# Reading the interface between a nanobody and a DUF7673 protein

The target is a DUF7673 domain-containing protein from Hyphomicrobiales, possibly represented here by a single domain. Its binding site is mostly helical and mixes hydrophobic side chains with charged ones.

Target sequence: MSAALFPSGVEAYGALARLLDVAITDTGQGRRCANFVLAWWNAGQNGGFDLSDLWNVDDRLTSDMTTVFAYVARTPGGTYPVDYRDEIERVIALHRPAAEAA

Starting binder, a 119-residue nanobody: QVQLVESGGGLVQAGGSLRLSCAASGSVISSNTVGWYRQAPGKQRELVAAIGALGLTGYADSVKGRFTISRDNAKNTVYLQMNSLKPGDTAVYYCNLLDYGDDSFGEYWGQGTQVTVSS

A model of the two together, with the target as the first chain:
Amino acid sequence: MSAALFPSGVEAYGALARLLDVAITDTGQGRRCANFVLAWWNAGQNGGFDLSDLWNVDDRLTSDMTTVFAYVARTPGGTYPVDYRDEIERVIALHRPAAEAA
Amino acid sequence: QVQLVESGGGLVQAGGSLRLSCAASGSVISSNTVGWYRQAPGKQRELVAAIGALGLTGYADSVKGRFTISRDNAKNTVYLQMNSLKPGDTAVYYCNLLDYGDDSFGEYWGQGTQVTVSS
Repeated sequence: MSAALFPSGVEAYGALARLLDVAITDTGQGRRCANFVLAWWNAGQNGGFDLSDLWNVDDRLTSDMTTVFAYVARTPGGTYPVDYRDEIERVIALHRPAAEAA
Repeated sequence: QVQLVESGGGLVQAGGSLRLSCAASGSVISSNTVGWYRQAPGKQRELVAAIGALGLTGYADSVKGRFTISRDNAKNTVYLQMNSLKPGDTAVYYCNLLDYGDDSFGEYWGQGTQVTVSS
């Protein structure tokens, strides 16, 4: 199987780590990477991911989103990035301040 | 520009250990995910370990429990400690870093270091 079609767990982990490296920045790309990761983490609390954001990030970030999406879609029973909880909480604090106030 | 230089490869007997280093010429290691890839002749390059900016790590199943990735931000260097080496670990090992700026992007690869594990 090709890594592009059936990403391994470590490839998905690396892609997620790169997305989070960007998501913890206060930038436009940072916000869009945050939108992706937080929709996976908890869309009910943090909102969904607008597919038009794919047109407004670097192509390599789009590739990382695709890798994570494929991994999540193919994992039986589902999966969440619980090992990255501390990083995700930083992303929420940076990009979802209104969610704190609610 | 960032330059990545791998070192620490060599010939080792099965069951042995090696420590690979990936040194960066710029201060980008602390803010970015670094990955170690390997490529054996005639095979596709594969990611074996990655370390994120906050130090969380991931490993390929084939190396889990034997390889450890770590980072020393003061030395601007990422390490791959390889223990219990097997002939199947024979490959050229590359480090990789993607550096995301605001509207710019850098993809950096080292030139590779050969690891050969004899039986």

Nothing here is tested at the bench: all structures and binding effects come from computation. Numbering runs sequentially along each chain, without an antibody scheme. Every mutation is in the binder, and each design is built on and compared with the template, the best design so far.

## Ala53Asn and Asp102Tyr

Will the target be bound less tightly after Ala53Asn and Asp102Tyr?

Prediction: Yes, far less tightly. In CDR2, the Ala53 backbone hydrogen-bonds to target Asp21, while Asp102 in CDR3 only grazes target Thr27 and Gln29. The variant has no reliable pose, so either larger side chain could be responsible.

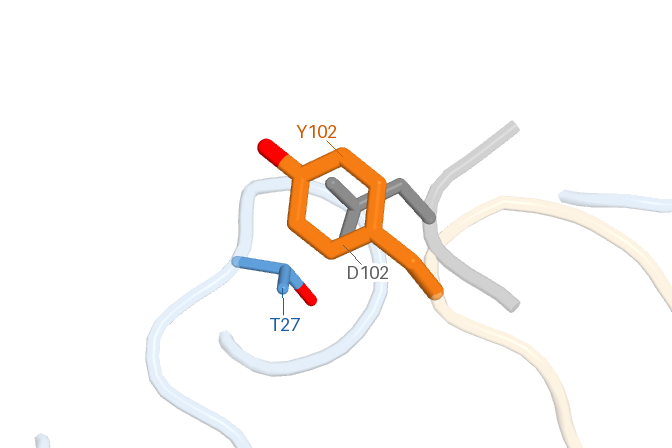
Asp102Tyr near target Thr27, with the old side chain gray, the new one orange and target residues blue. Dashes in these pictures mark polar contacts in a single prediction; the text goes by what most predictions agree on, which may be fewer bonds.

## Tyr100Gln

Does Tyr100Gln compromise binding?

Prediction: Yes, binding is compromised. Tyr100 in CDR3 lies against target Val22 and Leu61 and hydrogen-bonds to Asp64. With glutamine, the model cannot place the binder confidently, suggesting that a flexible amide substitutes poorly for a flat ring.

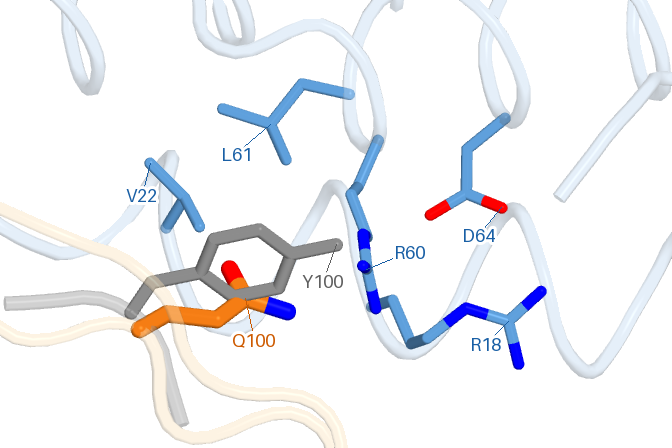
Tyr100Gln among target Arg18, Val22, Arg60, Leu61 and Asp64.

## Leu54Val and Tyr100Ser

Would the Leu54Val, Tyr100Ser variant be a stronger or a weaker candidate?

Prediction: Much weaker, it seems. Leu54 in CDR2 rests on target Glu87 and Arg90. Valine shortens its reach while serine removes the ring at 100, and no dependable pose emerges. Lost packing at either position is a plausible cause.

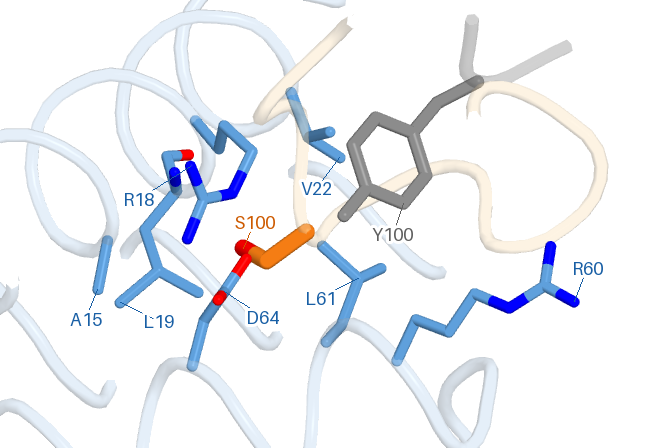
Tyr100Ser, laid onto the template's pose, near target Val22, Leu61 and Asp64.

## Ser31Pro and Phe105Val

Could Ser31Pro with Phe105Val weaken the interaction?

Prediction: Yes, it likely weakens it greatly. Ser31 in CDR1 just brushes target Asp21, whereas Phe105 in CDR3 covers target Asp58 and Arg60. The variant's placement is uncertain; proline may distort its loop, or valine may offer too little surface.

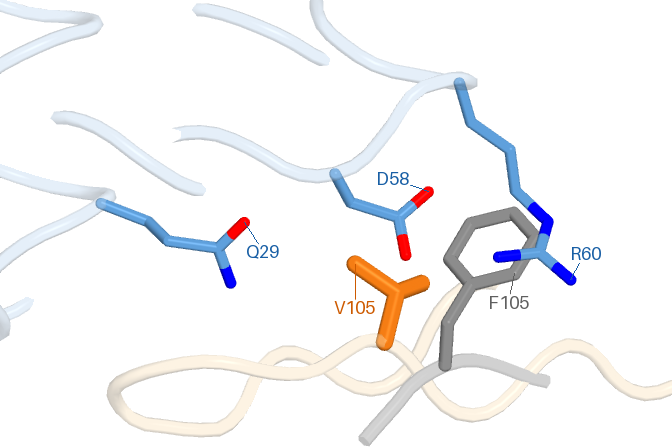
Phe105Val near target Gln29, Asp58 and Arg60.

## Ala50Ser and Leu98Tyr

Is Ala50Ser with Leu98Tyr affinity-enhancing, affinity-reducing or neutral?

Prediction: Neutral. Position 50 in CDR2 skims target Gly14 before and after. In CDR3, Tyr98 keeps leucine's contact with target Arg18 and also reaches Arg60, without evident benefit. The starting design remains the template.

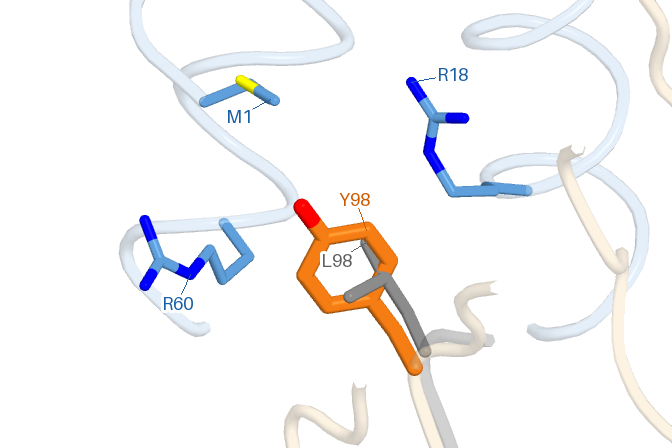
Leu98Tyr near target Met1, Arg18 and Arg60.

## Ala53Ser

After Ala53Ser, does the binder hold the target more or less avidly?

Prediction: More avidly, it seems. Alanine bonds to target Asp21 only through its backbone, but serine can use its side chain. A hydroxyl suits a carboxylate and adds little bulk, which probably explains the gain. This design becomes the template.

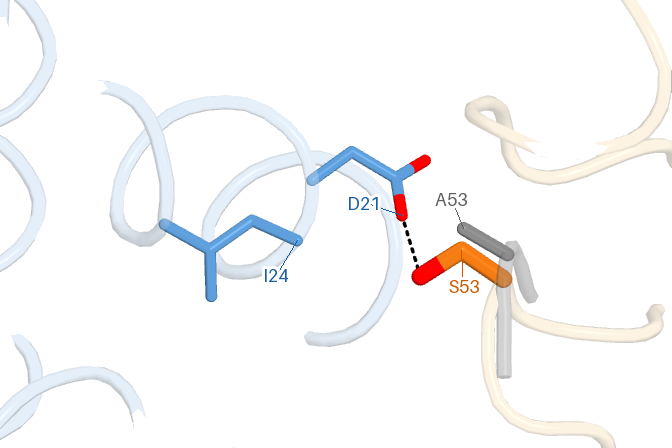
Ala53Ser beside target Asp21 and Ile24.

## Gly58Val and Leu98Val

Will the target be bound less tightly after Gly58Val and Leu98Val?

Prediction: No, more tightly. Gly58 in CDR2 hardly reaches target Val10; valine packs against both Val10 and Tyr13, plausibly filling a hydrophobic gap. Position 98 trades target Arg18 for Arg60. Elsewhere, binder Leu54 gains target Ile24, and Tyr100 picks up packing with target Arg60 and a hydrogen bond to Asp64. The credit cannot be divided, and both mutations enter the template.

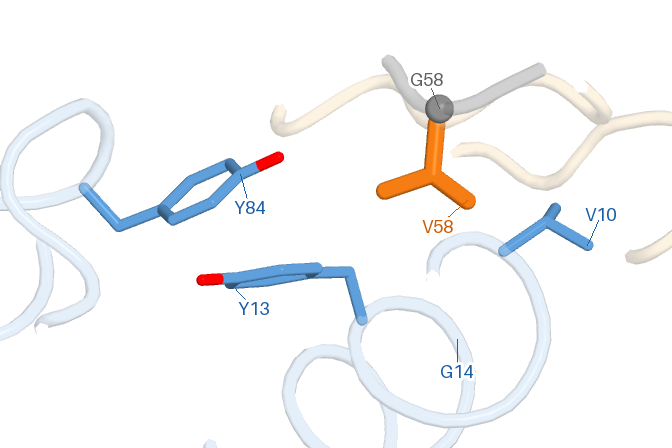
Gly58Val near target Val10, Tyr13, Gly14 and Tyr84.

## Asp102Gly

Does Asp102Gly compromise binding?

Prediction: No, binding is intact. Neither residue makes steady contact with the target, so the acidic side chain appears dispensable. The template keeps aspartate.

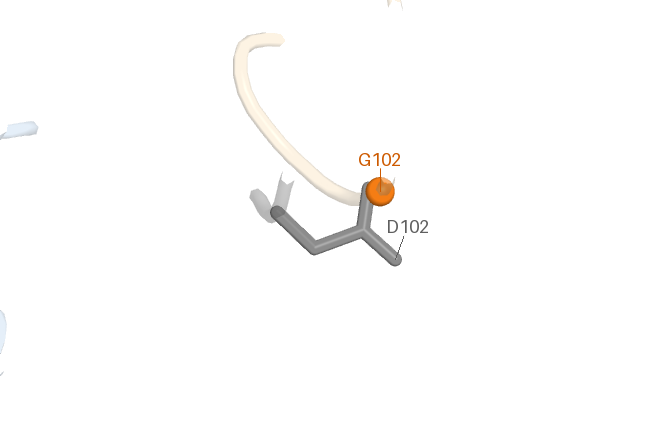
Asp102Gly, with no target residue close enough to draw.

## Thr33Tyr and Val58Tyr

Would Thr33Tyr with Val58Tyr make a stronger or a weaker candidate?

Prediction: Far weaker, it seems. Thr33 in CDR1 nestles against target Ala17 and Arg18, hydrogen-bonding to the Ala17 backbone and to Asp21. Binder Val58 sits on target Val10 and Tyr13. Tyrosine could crowd either spot, and no convincing pose is found.

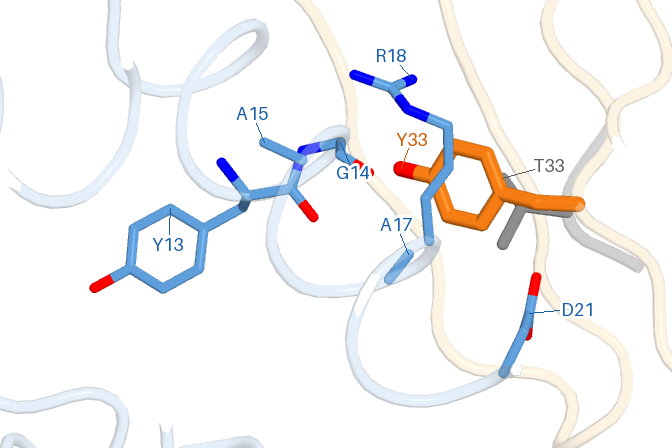
Thr33Tyr, laid onto the template's pose, near target Ala17, Arg18 and Asp21.

## Gly106Thr

Could Gly106Thr weaken the interaction?

Prediction: Unlikely; it should stay similar. This CDR3 position has no lasting target contact with either residue. Its neighbor Phe105 loses target Asp58 at no apparent cost. The template is unchanged.

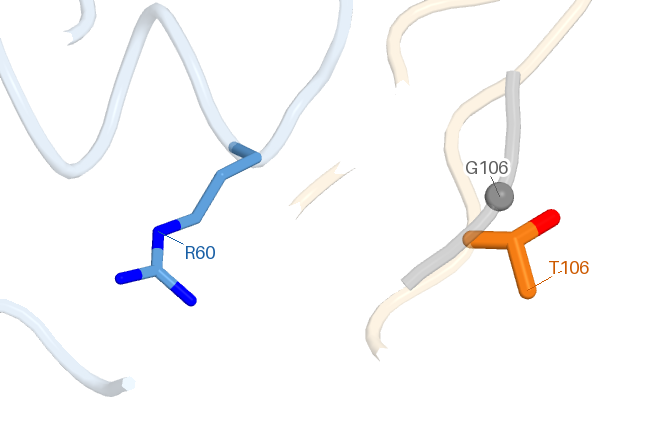
Gly106Thr near target Arg60.

## Thr33Pro and Phe105Leu

How would you classify Thr33Pro with Phe105Leu: affinity-enhancing, affinity-reducing or neutral?

Prediction: Strongly affinity-reducing. Proline has neither the hydroxyl nor the backbone NH that Thr33 can offer around target Ala17 and Asp21. Leucine removes the ring lying on target Asp58 and Arg60. Either loss might explain why the model settles on no trustworthy pose.

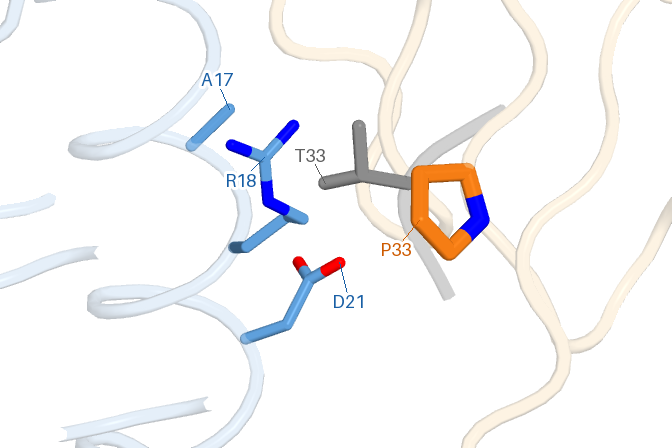
Thr33Pro beside target Ala17, Arg18 and Asp21.

## Phe105Tyr

After Phe105Tyr, is the target bound more or less avidly?

Prediction: Apparently neither; binding looks unchanged. Tyrosine gives up target Asp58 but stays against Arg60. An aromatic face suits arginine and may be what matters here. The template retains phenylalanine.

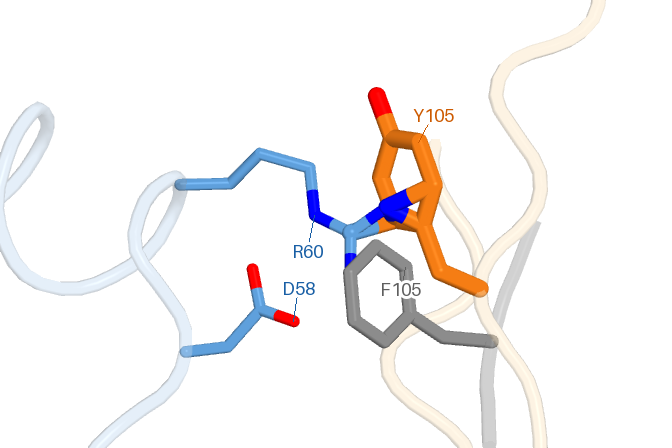
Phe105Tyr beside target Asp58 and Arg60.

## Ser53Lys and Tyr100Ile

Will the target be bound less tightly after Ser53Lys and Tyr100Ile?

Prediction: Yes, much less tightly. Lys53 keeps the backbone bond to target Asp21, replaces serine's side-chain bond with one to that residue's backbone, and packs along Asp21 and Ile24. Ile100 holds target Val22 and Leu61 but loses Arg60 and Asp64, while binder Val98 gains target Arg18. Many contacts survive, so they explain the drop only partly; the missing ring or lysine's bulk may matter.

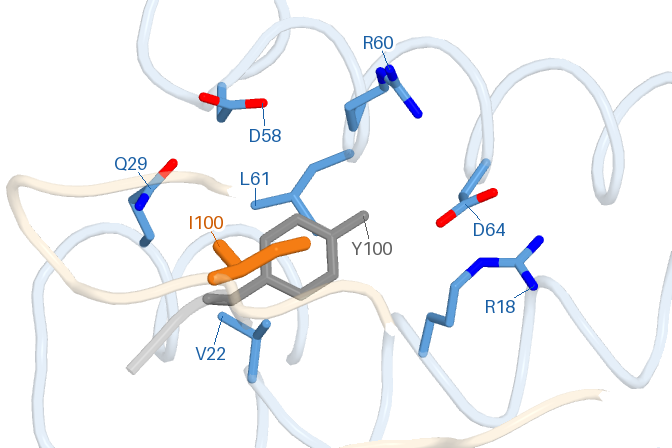
Tyr100Ile near target Val22, Arg60, Leu61 and Asp64.

## Tyr59Phe and Val98Pro

Do Tyr59Phe and Val98Pro compromise binding?

Prediction: No, binding is intact. Either ring at 59 in CDR2 only brushes target Val10. Pro98 adds target Arg18 to valine's contact with Arg60, while binder Phe105 loses Arg60. Position 98 looks tolerant, but neither mutation is kept.

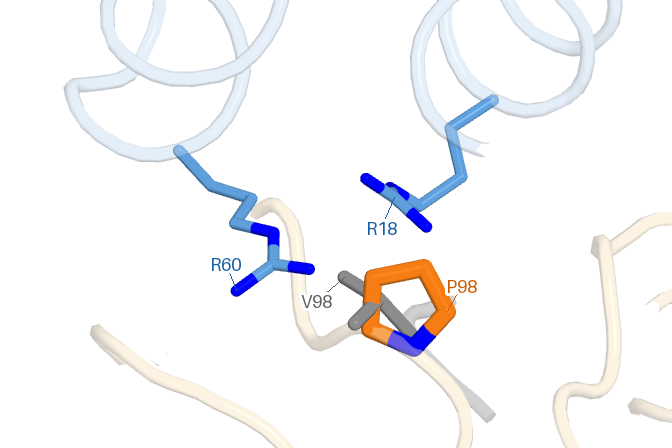
Val98Pro near target Arg18 and Arg60.

## Leu54Arg and Leu56Val

Is the Leu54Arg, Leu56Val variant a stronger or a weaker candidate?

Prediction: Weaker, it seems. Arg54 retains leucine's contacts with target Ile24, Glu87 and Arg90, but brings a positive charge close to Arg90. Val56 in CDR2 still touches target Tyr84 and Glu87. Repulsion is a reasonable suspect, though the shorter valine may contribute.

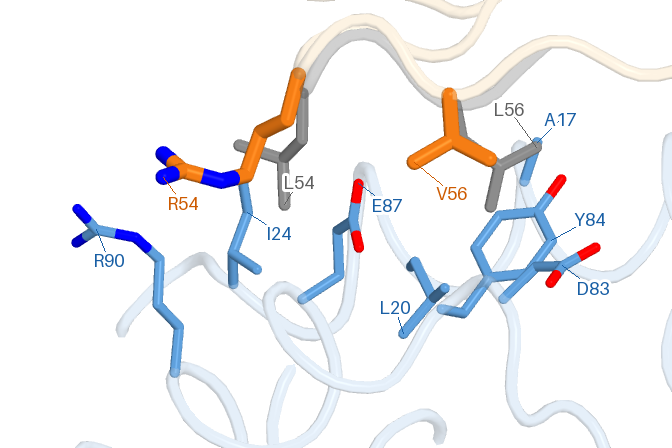
Leu54Arg and Leu56Val near target Ile24, Tyr84, Glu87 and Arg90.

## Thr33Trp and Leu54Asn

Could Thr33Trp with Leu54Asn weaken the interaction?

Prediction: Yes, it likely weakens it severely. Tryptophan is probably too large for threonine's place against target Ala17, Arg18 and Asp21. Asparagine puts a polar group where leucine meets target Ile24. With no credible pose, the two effects remain unresolved.

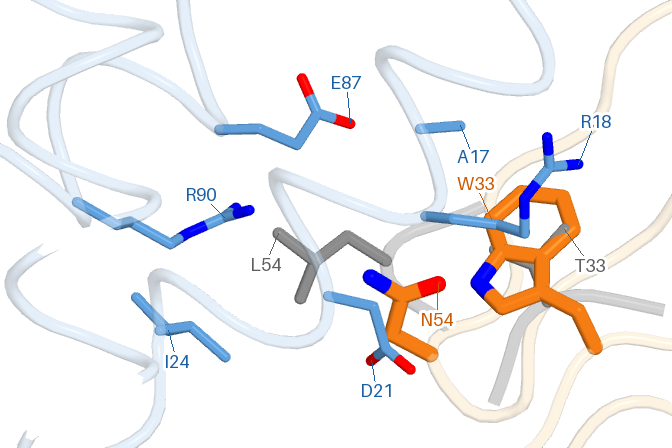
Thr33Trp and Leu54Asn near target Ala17, Arg18, Asp21, Ile24, Glu87 and Arg90.

## Val58Ala and Tyr100His

Is Val58Ala with Tyr100His affinity-enhancing, affinity-reducing or neutral?

Prediction: Affinity-enhancing. Ala58 still contacts target Val10 and Tyr13. His100 keeps target Val22 and gains Asp21, giving up Arg60, Leu61 and the Asp64 hydrogen bond. Elsewhere, binder Thr33 gains a bond to the target's Arg18 backbone, Leu56 reaches target Leu16, and the Thr57 backbone bonds to target Tyr84. The smaller residues may let the binder seat more closely, though neither is tested alone. Both are carried forward.

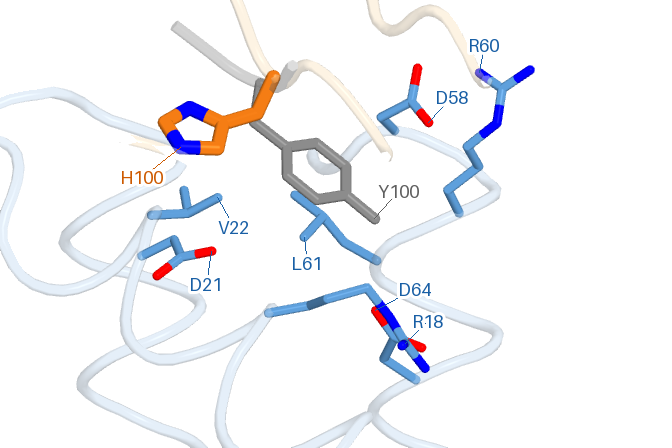
Tyr100His near target Asp21, Val22, Arg60, Leu61 and Asp64.

## What this target wants

That design is the best overall. It differs from the start by Ala53Ser, Gly58Ala, Leu98Val and Tyr100His, and is predicted to bind far better, with a confidently modelled interface.

Final sequence: QVQLVESGGGLVQAGGSLRLSCAASGSVISSNTVGWYRQAPGKQRELVAAIGSLGLTAYADSVKGRFTISRDNAKNTVYLQMNSLKPGDTAVYYCNLVDHGDDSFGEYWGQGTQVTVSS

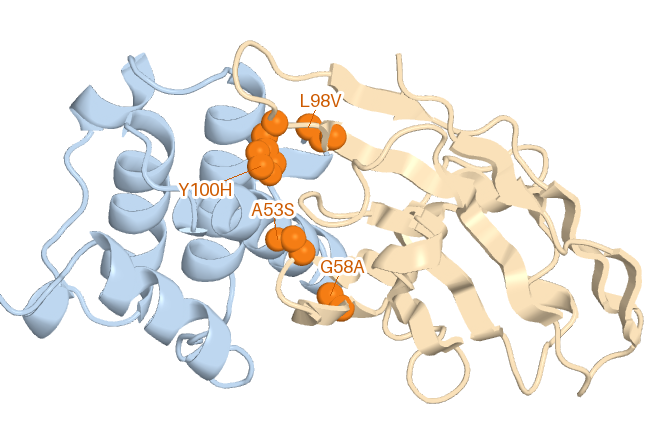
The final complex, with the target pale blue, the binder pale orange and side chains that differ from the start as orange spheres.

The predictions favor small hydrogen-bonding residues around target Asp21: threonine at binder position 33 and serine at 53. Every design replacing Thr33 fares far worse, although each carries a second mutation.

Along CDR2, they favor leucine at 54, against target Ile24 and Glu87, and at 56, against target Leu16, Ala17 and Tyr84. A small hydrophobic residue at 58 suits target Val10 and Tyr13, with framework Leu47 and Ala60 also covering Val10.

In CDR3, they favor flat rings: histidine or tyrosine at 100 over target Val22, and phenylalanine or tyrosine at 105 against target Arg60. Position 98 accepts varied shapes, and the isolated mutations at 102 and 106 change little.

The predictions argue against losing those rings, placing bulk or proline at 33, enlarging 53 beyond serine, and bringing positive charge near target Arg90. Most of these cautions rest on paired mutations, so they remain inferences.